The target is a bacterial DUF2789 domain-containing protein, and the binder is a helical minibinder of 89 residues.

Target sequence: MEPLVHDLPALFAQLGMANDELSLHRFVHDHHLDNETLLPEANFWSAAQASFLRDALWHDSDWCEAIDLLDVMLRQPR

Starting binder: SVDPEKFKDWYRRLAKGDEQALKEGVEYEEFVKSEEAFDLLREVLEELIRNGKVDNPRPLVVALLRVYGDLEGYRRARAIFKSVKKRIQ

Modelled complex:
């Protein structure tokens, strides 16, 4: 059953990750995505997480906005 | 006044991940959300989707989130992308 909300905390929950504000901050702080790496191909995802992300983007799902926002956040200069 | 062909080239550079193009976005800050800018976006997305084997249009939509600085513009750009993709495929 699909969630009613598809924001960044909901995406983290869908990926099986802690989704409180501090956990989101820590994840973004601890992980960086260089310009050559597509988000689903990053080395910090499990196989199941990567598969979900690829499928969500492929199907142009309601998750795409949250995924794209995460993509931007992970590429911010440090 | 903004040159339409130069502006479309800017979209194409964003689609390729050109970091200098991202910096240039400040020069288009007001124009990028105009109706004309979205019309030109549609043209470029049609071009890129037809060449999807060679060019991937999704990086352009993601780059525009960084340029717009808000979700309103991003949502419109994404809606245009979905519409063009559906019509071509």
């Amino acid at each position: 059953m699909e969630p009613l909300v598809h924001d960044l905390p909901a995406l983290f929950a869908q990926l099986g990750m802690a989704n409180d504000e501090l956990s989101l901050h820590r994840f973004v702080h601890d992980h960086h995505l260089d310009n050559e790496t597509l988000l689903p191909e990053a080395n910090f995802w499990s196989a199941a997480q990567a598969s979900f992300l690829r499928d969500a983007l492929w199907h142009d799902s309601d998750w795409c906005e949250a995924i794209d926002l995460l993509d931007v956040m992970l590429r911010q200069p440090r | 006044s903004v040159d339409p062909e130069k502006f479309k080239d800017w979209y194409r550079r964003l689609a390729k991940g050109d970091e200098q193009a991202l910096k240039e976005g400040v020069e288009y800050e007001e124009f990028v959300k105009s109706e004309e800018a979205f019309d030109l976006l549609r043209e470029v997305l049609e071009e890129l989707i037809r060449n999807g084997k060679v060019d991937n249009p999704r990086p352009l939509v993601v780059a525009l989130l960084r340029v717009y600085g808000d979700l309103e513009g991003y949502r419109r750009a994404r809606a245009i992308f979905k519409s063009v993709k559906k019509r071509i495929q």

The target's site is mostly helical. It mixes nonpolar side chains, including Leu57, Trp58, Leu69 and Val72, with acidic Glu65, Asp68 and Asp71, while loops supply Asn35, Leu38 and Asp60. All structures and binding outcomes here are computed, not measured. Each variant is built on the best design so far, called the working design, and compared with it.

## Variant 1: Pro57Ala

Is Pro57Ala a predicted improvement or a regression in binding? An improvement.

Neither residue at this position in binder helix 4 keeps steady contact with the target. Elsewhere, binder Lys85 gains a hydrogen bond to the backbone of target Trp58 and takes over from binder Arg78 in a salt bridge to target Asp60. Alanine suits helices better than proline, so the benefit may be indirect. The swap is kept.

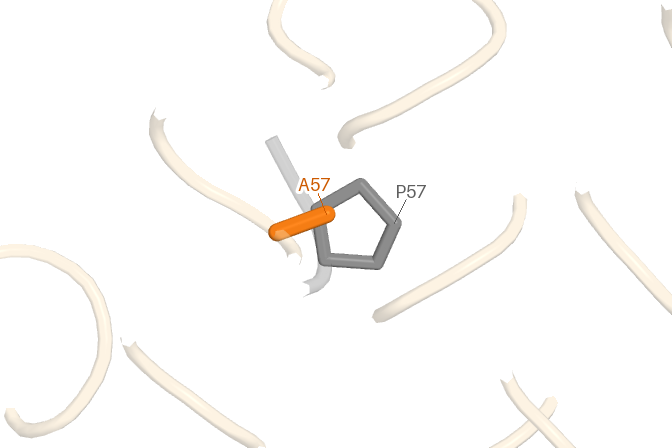
Pro57Ala, with the old side chain gray and the new one orange; target residues, blue in other close-ups, are too distant to appear. Dashes in these pictures mark polar contacts in a single prediction; the discussion ignores those that don't recur across predictions.

## Variant 2: Asp55Ser/Tyr74Phe

Is Asp55Ser/Tyr74Phe modelled as a tighter or a looser binder than the working design? Far looser.

Binder Asp55, in helix 4, has no lasting target contact, but Tyr74, in helix 5, rests against target Glu65 and Asp68 and hydrogen-bonds to the latter. Phenylalanine lacks the hydroxyl for that bond. This is a plausible cause, though the swaps come together and the variant cannot be reliably placed on the target.

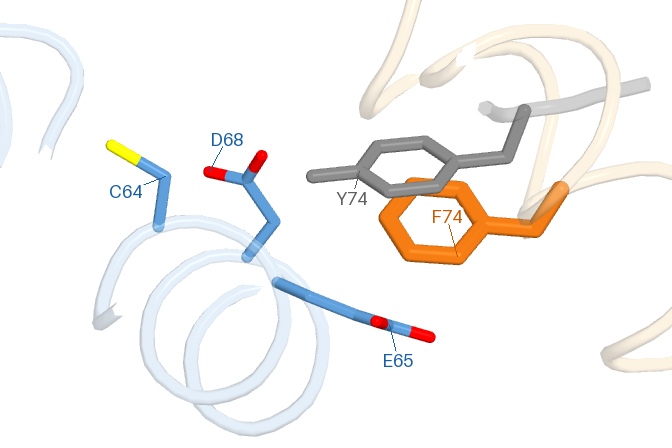
Tyr74Phe beside target Cys64, Glu65 and Asp68.

## Variant 3: Tyr74Gln

Gain, loss or no change from Tyr74Gln? A large predicted loss.

No trustworthy binding arrangement emerges, and this time the swap stands alone. Glutamine can donate hydrogen bonds, but it probably cannot reproduce the reach and broad surface that tyrosine offers target Glu65 and Asp68.

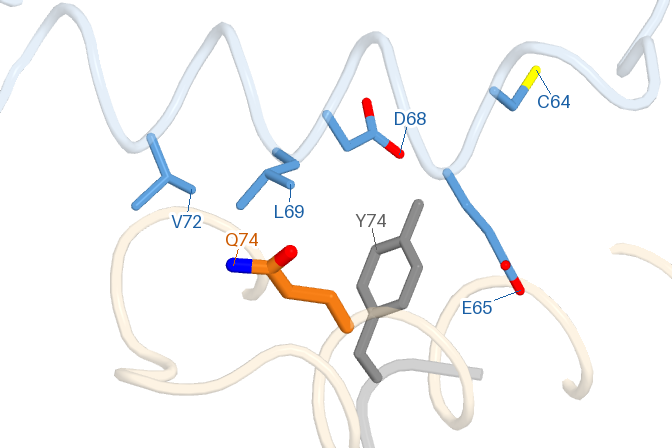
Tyr74Gln with target Glu65, Asp68 and their neighbours.

## Variant 4: Glu19Ile

Is Glu19Ile expected to bind more tightly than the working design? No, about as tightly.

In binder helix 2, Glu19 hydrogen-bonds to target Asn35. Isoleucine cannot make that bond but leans against the same residue, apparently an even trade. Glutamate stays.

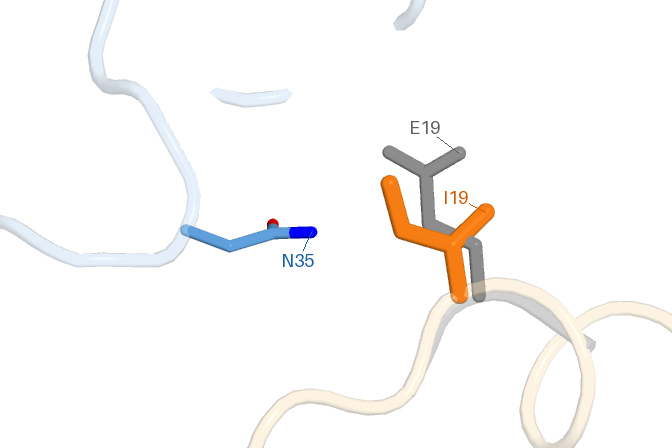
Glu19Ile next to target Asn35.

## Variant 5: Phe81Ile

Does Phe81Ile count as a gain, a loss or neutral for predicted binding? A loss.

Phe81, in binder helix 5, only grazes target Asp60, and isoleucine makes no steady contact. Two hydrogen bonds to the target backbone also disappear, from binder Arg78 to Ser61 and from binder Lys85 to Trp58. The ring may help position these neighbours along its helix.

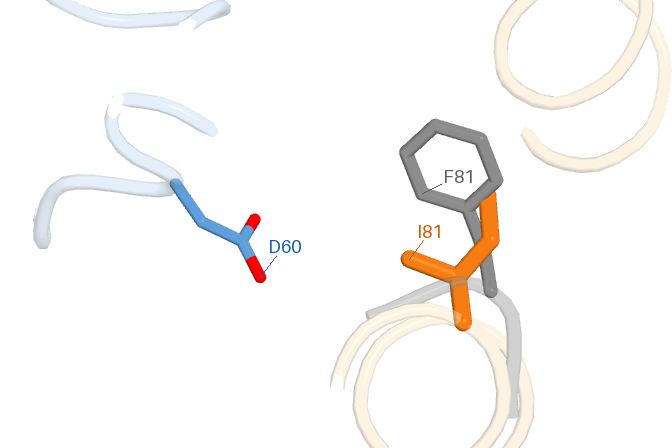
Phe81Ile near target Asp60.

## Variant 6: Gly17Thr

Does Gly17Thr improve computed binding or set it back? It improves it.

Gly17, in a binder loop, hydrogen-bonds to target Asn35 through its backbone. Threonine instead nestles against Asn35, and binder Arg66 gains a hydrogen bond to that residue too. A small side chain seems to improve the fit around this target loop. Thr17 joins the working design.

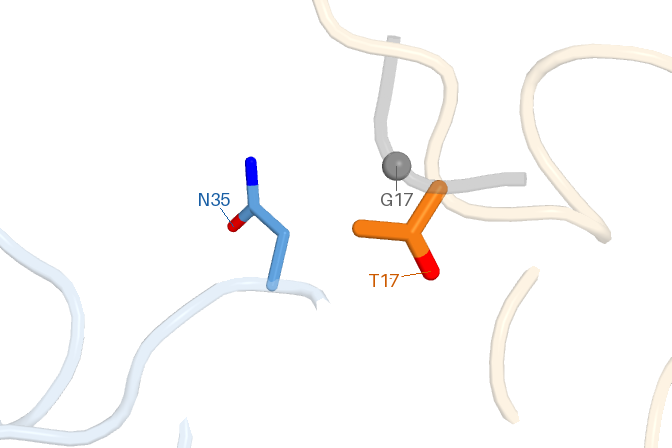
Gly17Thr beside target Asn35.

## Variant 7: Val62Asn/Arg66Tyr

Should we expect tighter or looser binding from Val62Asn/Arg66Tyr? Much looser, by prediction.

Both positions lie in binder helix 4. Val62 sits against target Asp68 and Asp71, whereas asparagine retains only Asp68. Arg66 touches target Val72 and Arg75 and bonds to Asn35; tyrosine touches Val72 and Gln76 and gives up the bond. Binder Leu65 also leaves target Asp68, and binder Arg78 loses its bond to target Ser61. Poorer packing may be responsible, but this pair alone cannot tell us which swap matters.

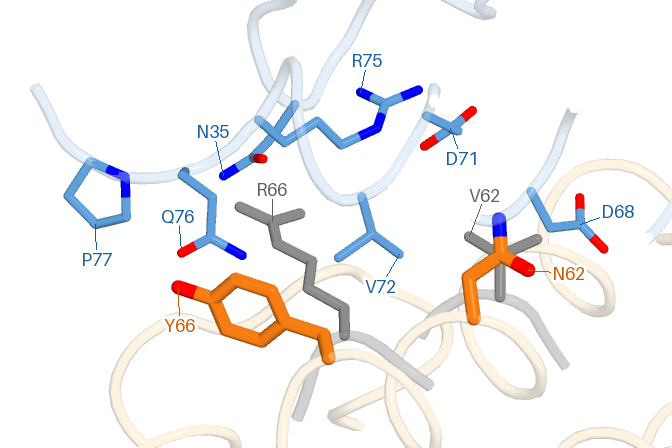
Val62Asn/Arg66Tyr among target Asn35, Asp68, Asp71, Val72, Arg75 and Gln76.

## Variant 8: Thr17Asp/Lys85Tyr

Does Thr17Asp/Lys85Tyr bring a gain, a loss or no change? A large loss in modelled binding.

Aspartate merely brushes target Asn35, where threonine fits closely. In binder helix 5, tyrosine forfeits both of Lys85's links, to the target's Trp58 backbone and Asp60. Binder Arg78 and Lys82 form salt bridges with Asp60 instead, but helix 4 loses contact with target Leu57 and some packing against Asp71. The new bridges evidently do not compensate, and either swap could contribute.

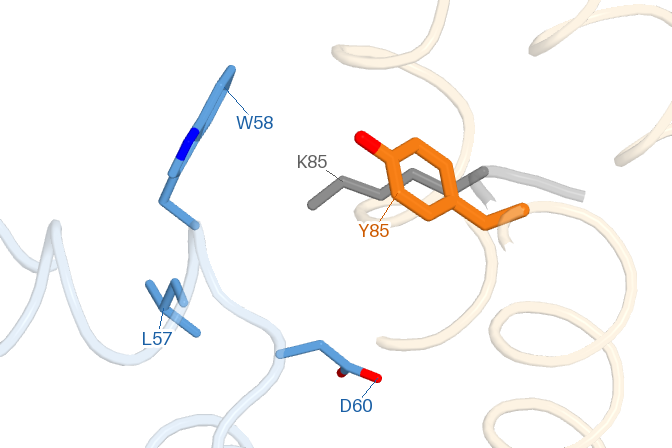
Lys85Tyr with target Leu57, Trp58 and Asp60.

## Variant 9: Pro59Arg/Gly73Val

Is Pro59Arg/Gly73Val predicted to hold the target more tightly than the working design does? Yes, more tightly.

In binder helix 4, arginine reaches target Leu38, where proline has no steady partner. Position 73, in helix 5, stays out of regular contact before and after. The added packing may help, as may replacing proline and glycine, both poor helix formers. The credit cannot be divided, and both swaps carry forward.

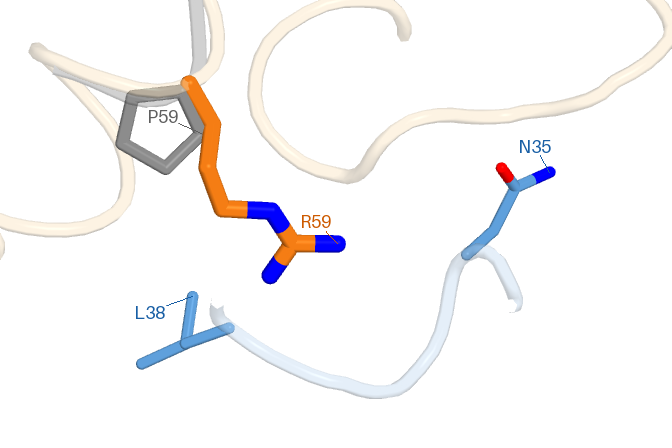
Pro59Arg near target Asn35 and Leu38.

## Variant 10: Arg66Tyr

On its own, is Arg66Tyr an improvement or a regression? Neither; predicted binding is on par.

Tyrosine keeps the contacts with target Val72 and Arg75, dropping both the Asn35 bond and a positive charge close to that arginine. Binder Arg59 now approaches the same like charge, and binder Arg58 loses its bridge to target Asp68. Arg66 stays. This tolerance points to Val62Asn as the likelier problem in variant 7, although the working design has since changed.

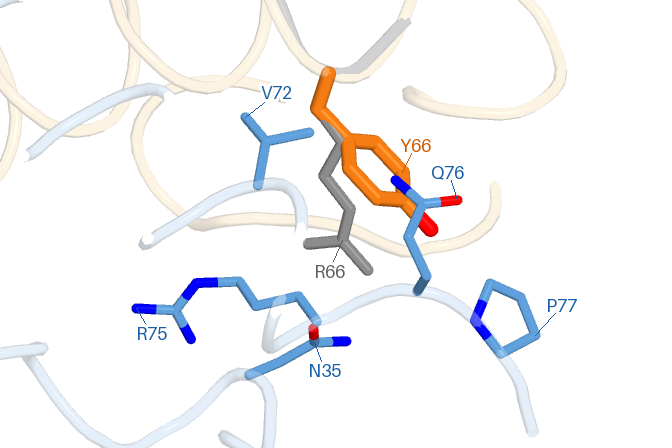
Arg66Tyr with target Asn35, Val72 and Arg75.

## Variant 11: Arg78Leu/Lys85Glu

In modelled binding, is Arg78Leu/Lys85Glu a step forward or back? A large step back.

Both swaps remove positive charge from binder helix 5. Leucine loses Arg78's contact with target Cys64. Glutamate gives up Lys85's bonds to target Trp58 and Asp60 and puts a negative charge beside that aspartate. Binder Arg58 also slips off target Leu57. Repulsion probably contributes, though neither swap is tested alone.

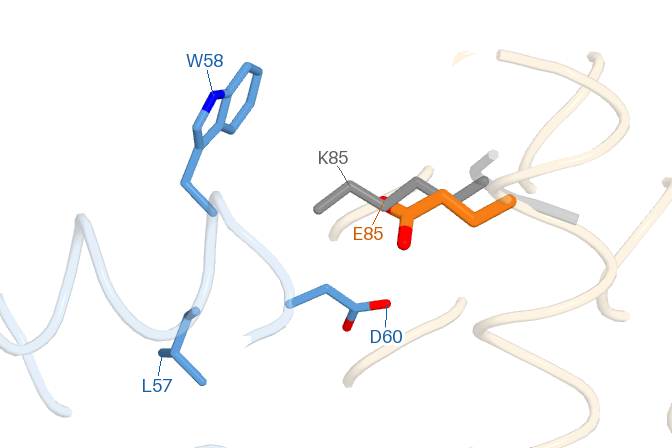
Lys85Glu facing target Leu57, Trp58 and Asp60.

## Variant 12: Glu19Asp

Is Glu19Asp a tighter or a looser binder? Neither; computed affinity roughly matches the working design's.

The shorter acid still hydrogen-bonds to target Asn35, which likely explains why so little changes. Glu19 is retained.

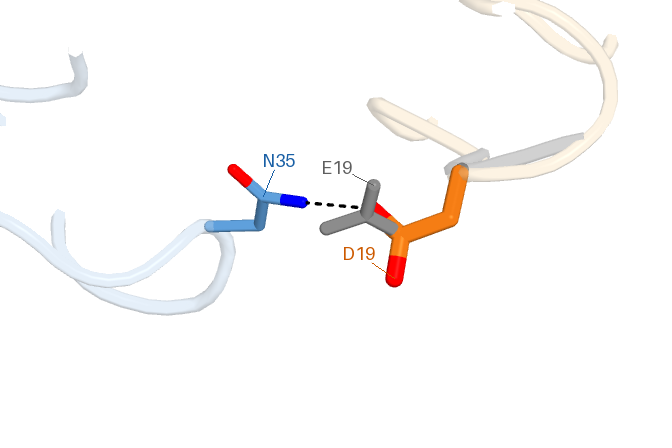
Glu19Asp beside target Asn35.

## Variant 13: Arg58Phe

Gain, loss or no change from Arg58Phe? Essentially no predicted change.

Arg58, in binder helix 4, lies against target Leu57 and forms salt bridges with Asp68 and Asp71. Phenylalanine surrenders the bridges but covers both Leu57 and Trp58 of the target. Meanwhile, binder Arg78 pairs with target Asp68, and binder Tyr74 bonds to the backbone of target Cys64. These gains appear to offset the losses, and the swap is not adopted.

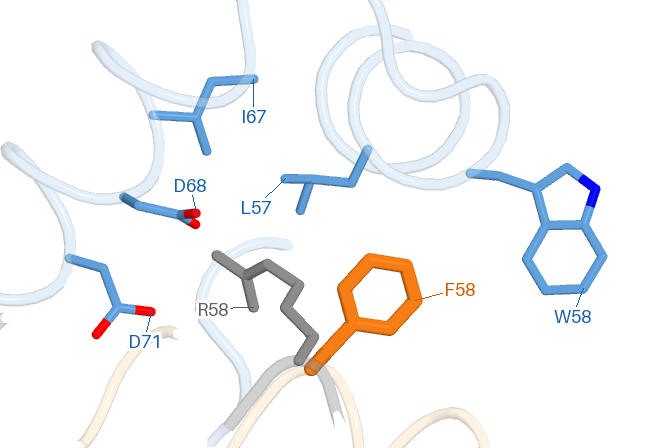
Arg58Phe among target Leu57, Trp58, Ile67, Asp68 and Asp71.

## Variant 14: Gly25Ala/Tyr74Lys

Is Gly25Ala/Tyr74Lys expected to bind more tightly than the working design? No, far less tightly.

Gly25, in binder helix 2, has no regular target partner, and the variant yields no dependable complex. Lysine might seem a good match for target Glu65 and Asp68, but charge probably cannot replace tyrosine's ring and hydroxyl. That fits the other swaps at position 74, though Gly25Ala may also play a part.

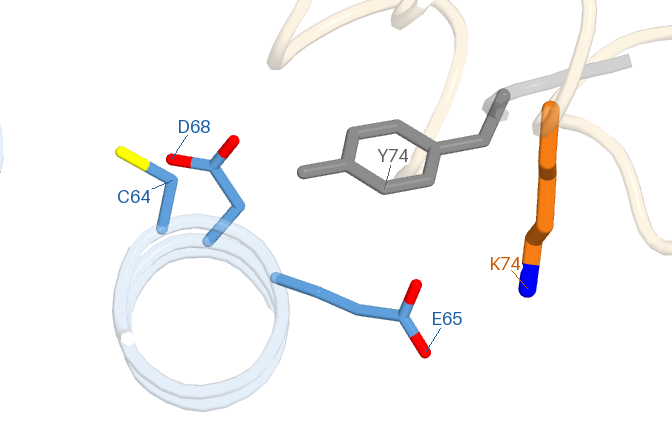
Tyr74Lys overlaid on the working design's pose, with target Cys64, Glu65 and Asp68.

## Variant 15: Val62Glu/Arg66Lys

Would you call Val62Glu/Arg66Lys a gain, a loss or neutral? A large loss in predicted binding.

The variant's placement is too uncertain to read new contacts. Glutamate would put an acid where valine meets target Asp68 and Asp71, while lysine preserves Arg66's charge near target Arg75. Since position 66 tolerates tyrosine, repulsion at 62 is the likelier explanation.

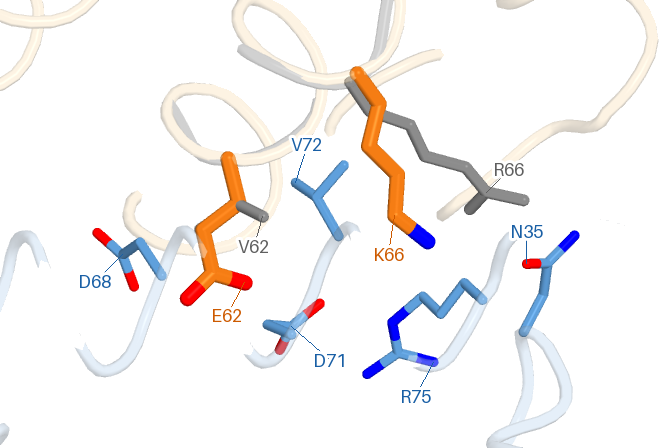
Val62Glu/Arg66Lys overlaid on the working design's pose, with target Asn35, Asp68, Asp71, Val72 and Arg75.

## Variant 16: Lys82Arg

Is Lys82Arg an improvement or a regression over the working design? Neither; it is predicted to bind about equally well.

Both side chains rest against target Asp60 from binder helix 5. With charge and contact preserved, arginine seems to add nothing, and lysine stays.

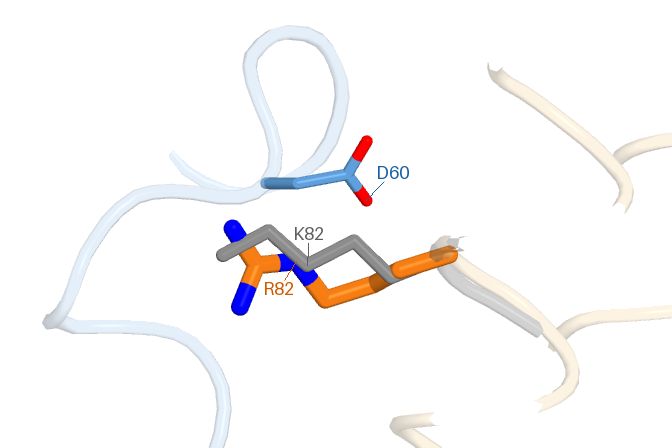
Lys82Arg next to target Asp60.

## The resulting design and its interface

The best design overall carries Gly17Thr/Pro57Ala/Pro59Arg/Gly73Val. Its predicted binding is far better than the start's, and its interface is modelled with confidence.

Final binder: SVDPEKFKDWYRRLAKTDEQALKEGVEYEEFVKSEEAFDLLREVLEELIRNGKVDNARRLVVALLRVYGDLEVYRRARAIFKSVKKRIQ

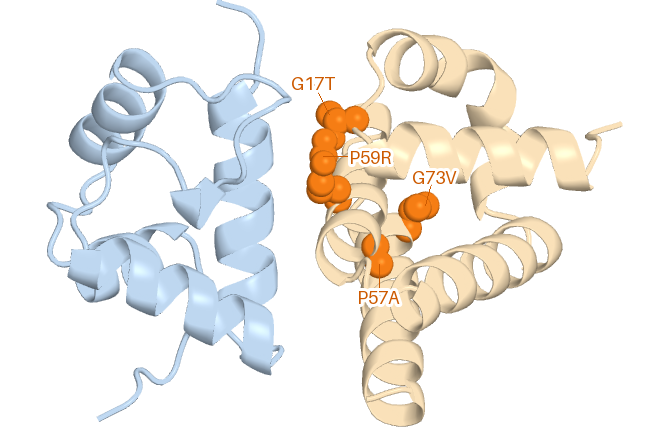
The final complex, with the target pale blue, the binder pale orange and side chains that differ from the start as orange spheres.

The predictions favor an interface carried by binder helices 4 and 5. The clearest preference is tyrosine at 74, against target Glu65 and Asp68. Nonpolar Val62 also appears important, judging from paired swaps, while Leu65, never varied, covers target Asp68, Leu69 and Val72. Helix 5 does best with phenylalanine at 81 and positive side chains facing the target's acids, notably Lys85 at Asp60.

Around the target's Asn35 and Leu38, the predictions favor threonine at binder position 17 and arginine at 59, the latter tested only alongside Val73. Alanine is preferred to proline at binder position 57. Positions 19, 58, 66 and 82 accept the single swaps tried, each of which keeps some target contact. The changes to avoid are replacing Tyr74, trimming Phe81 and, probably, putting a polar or acidic residue at 62 or stripping positive charge from 78 and 85.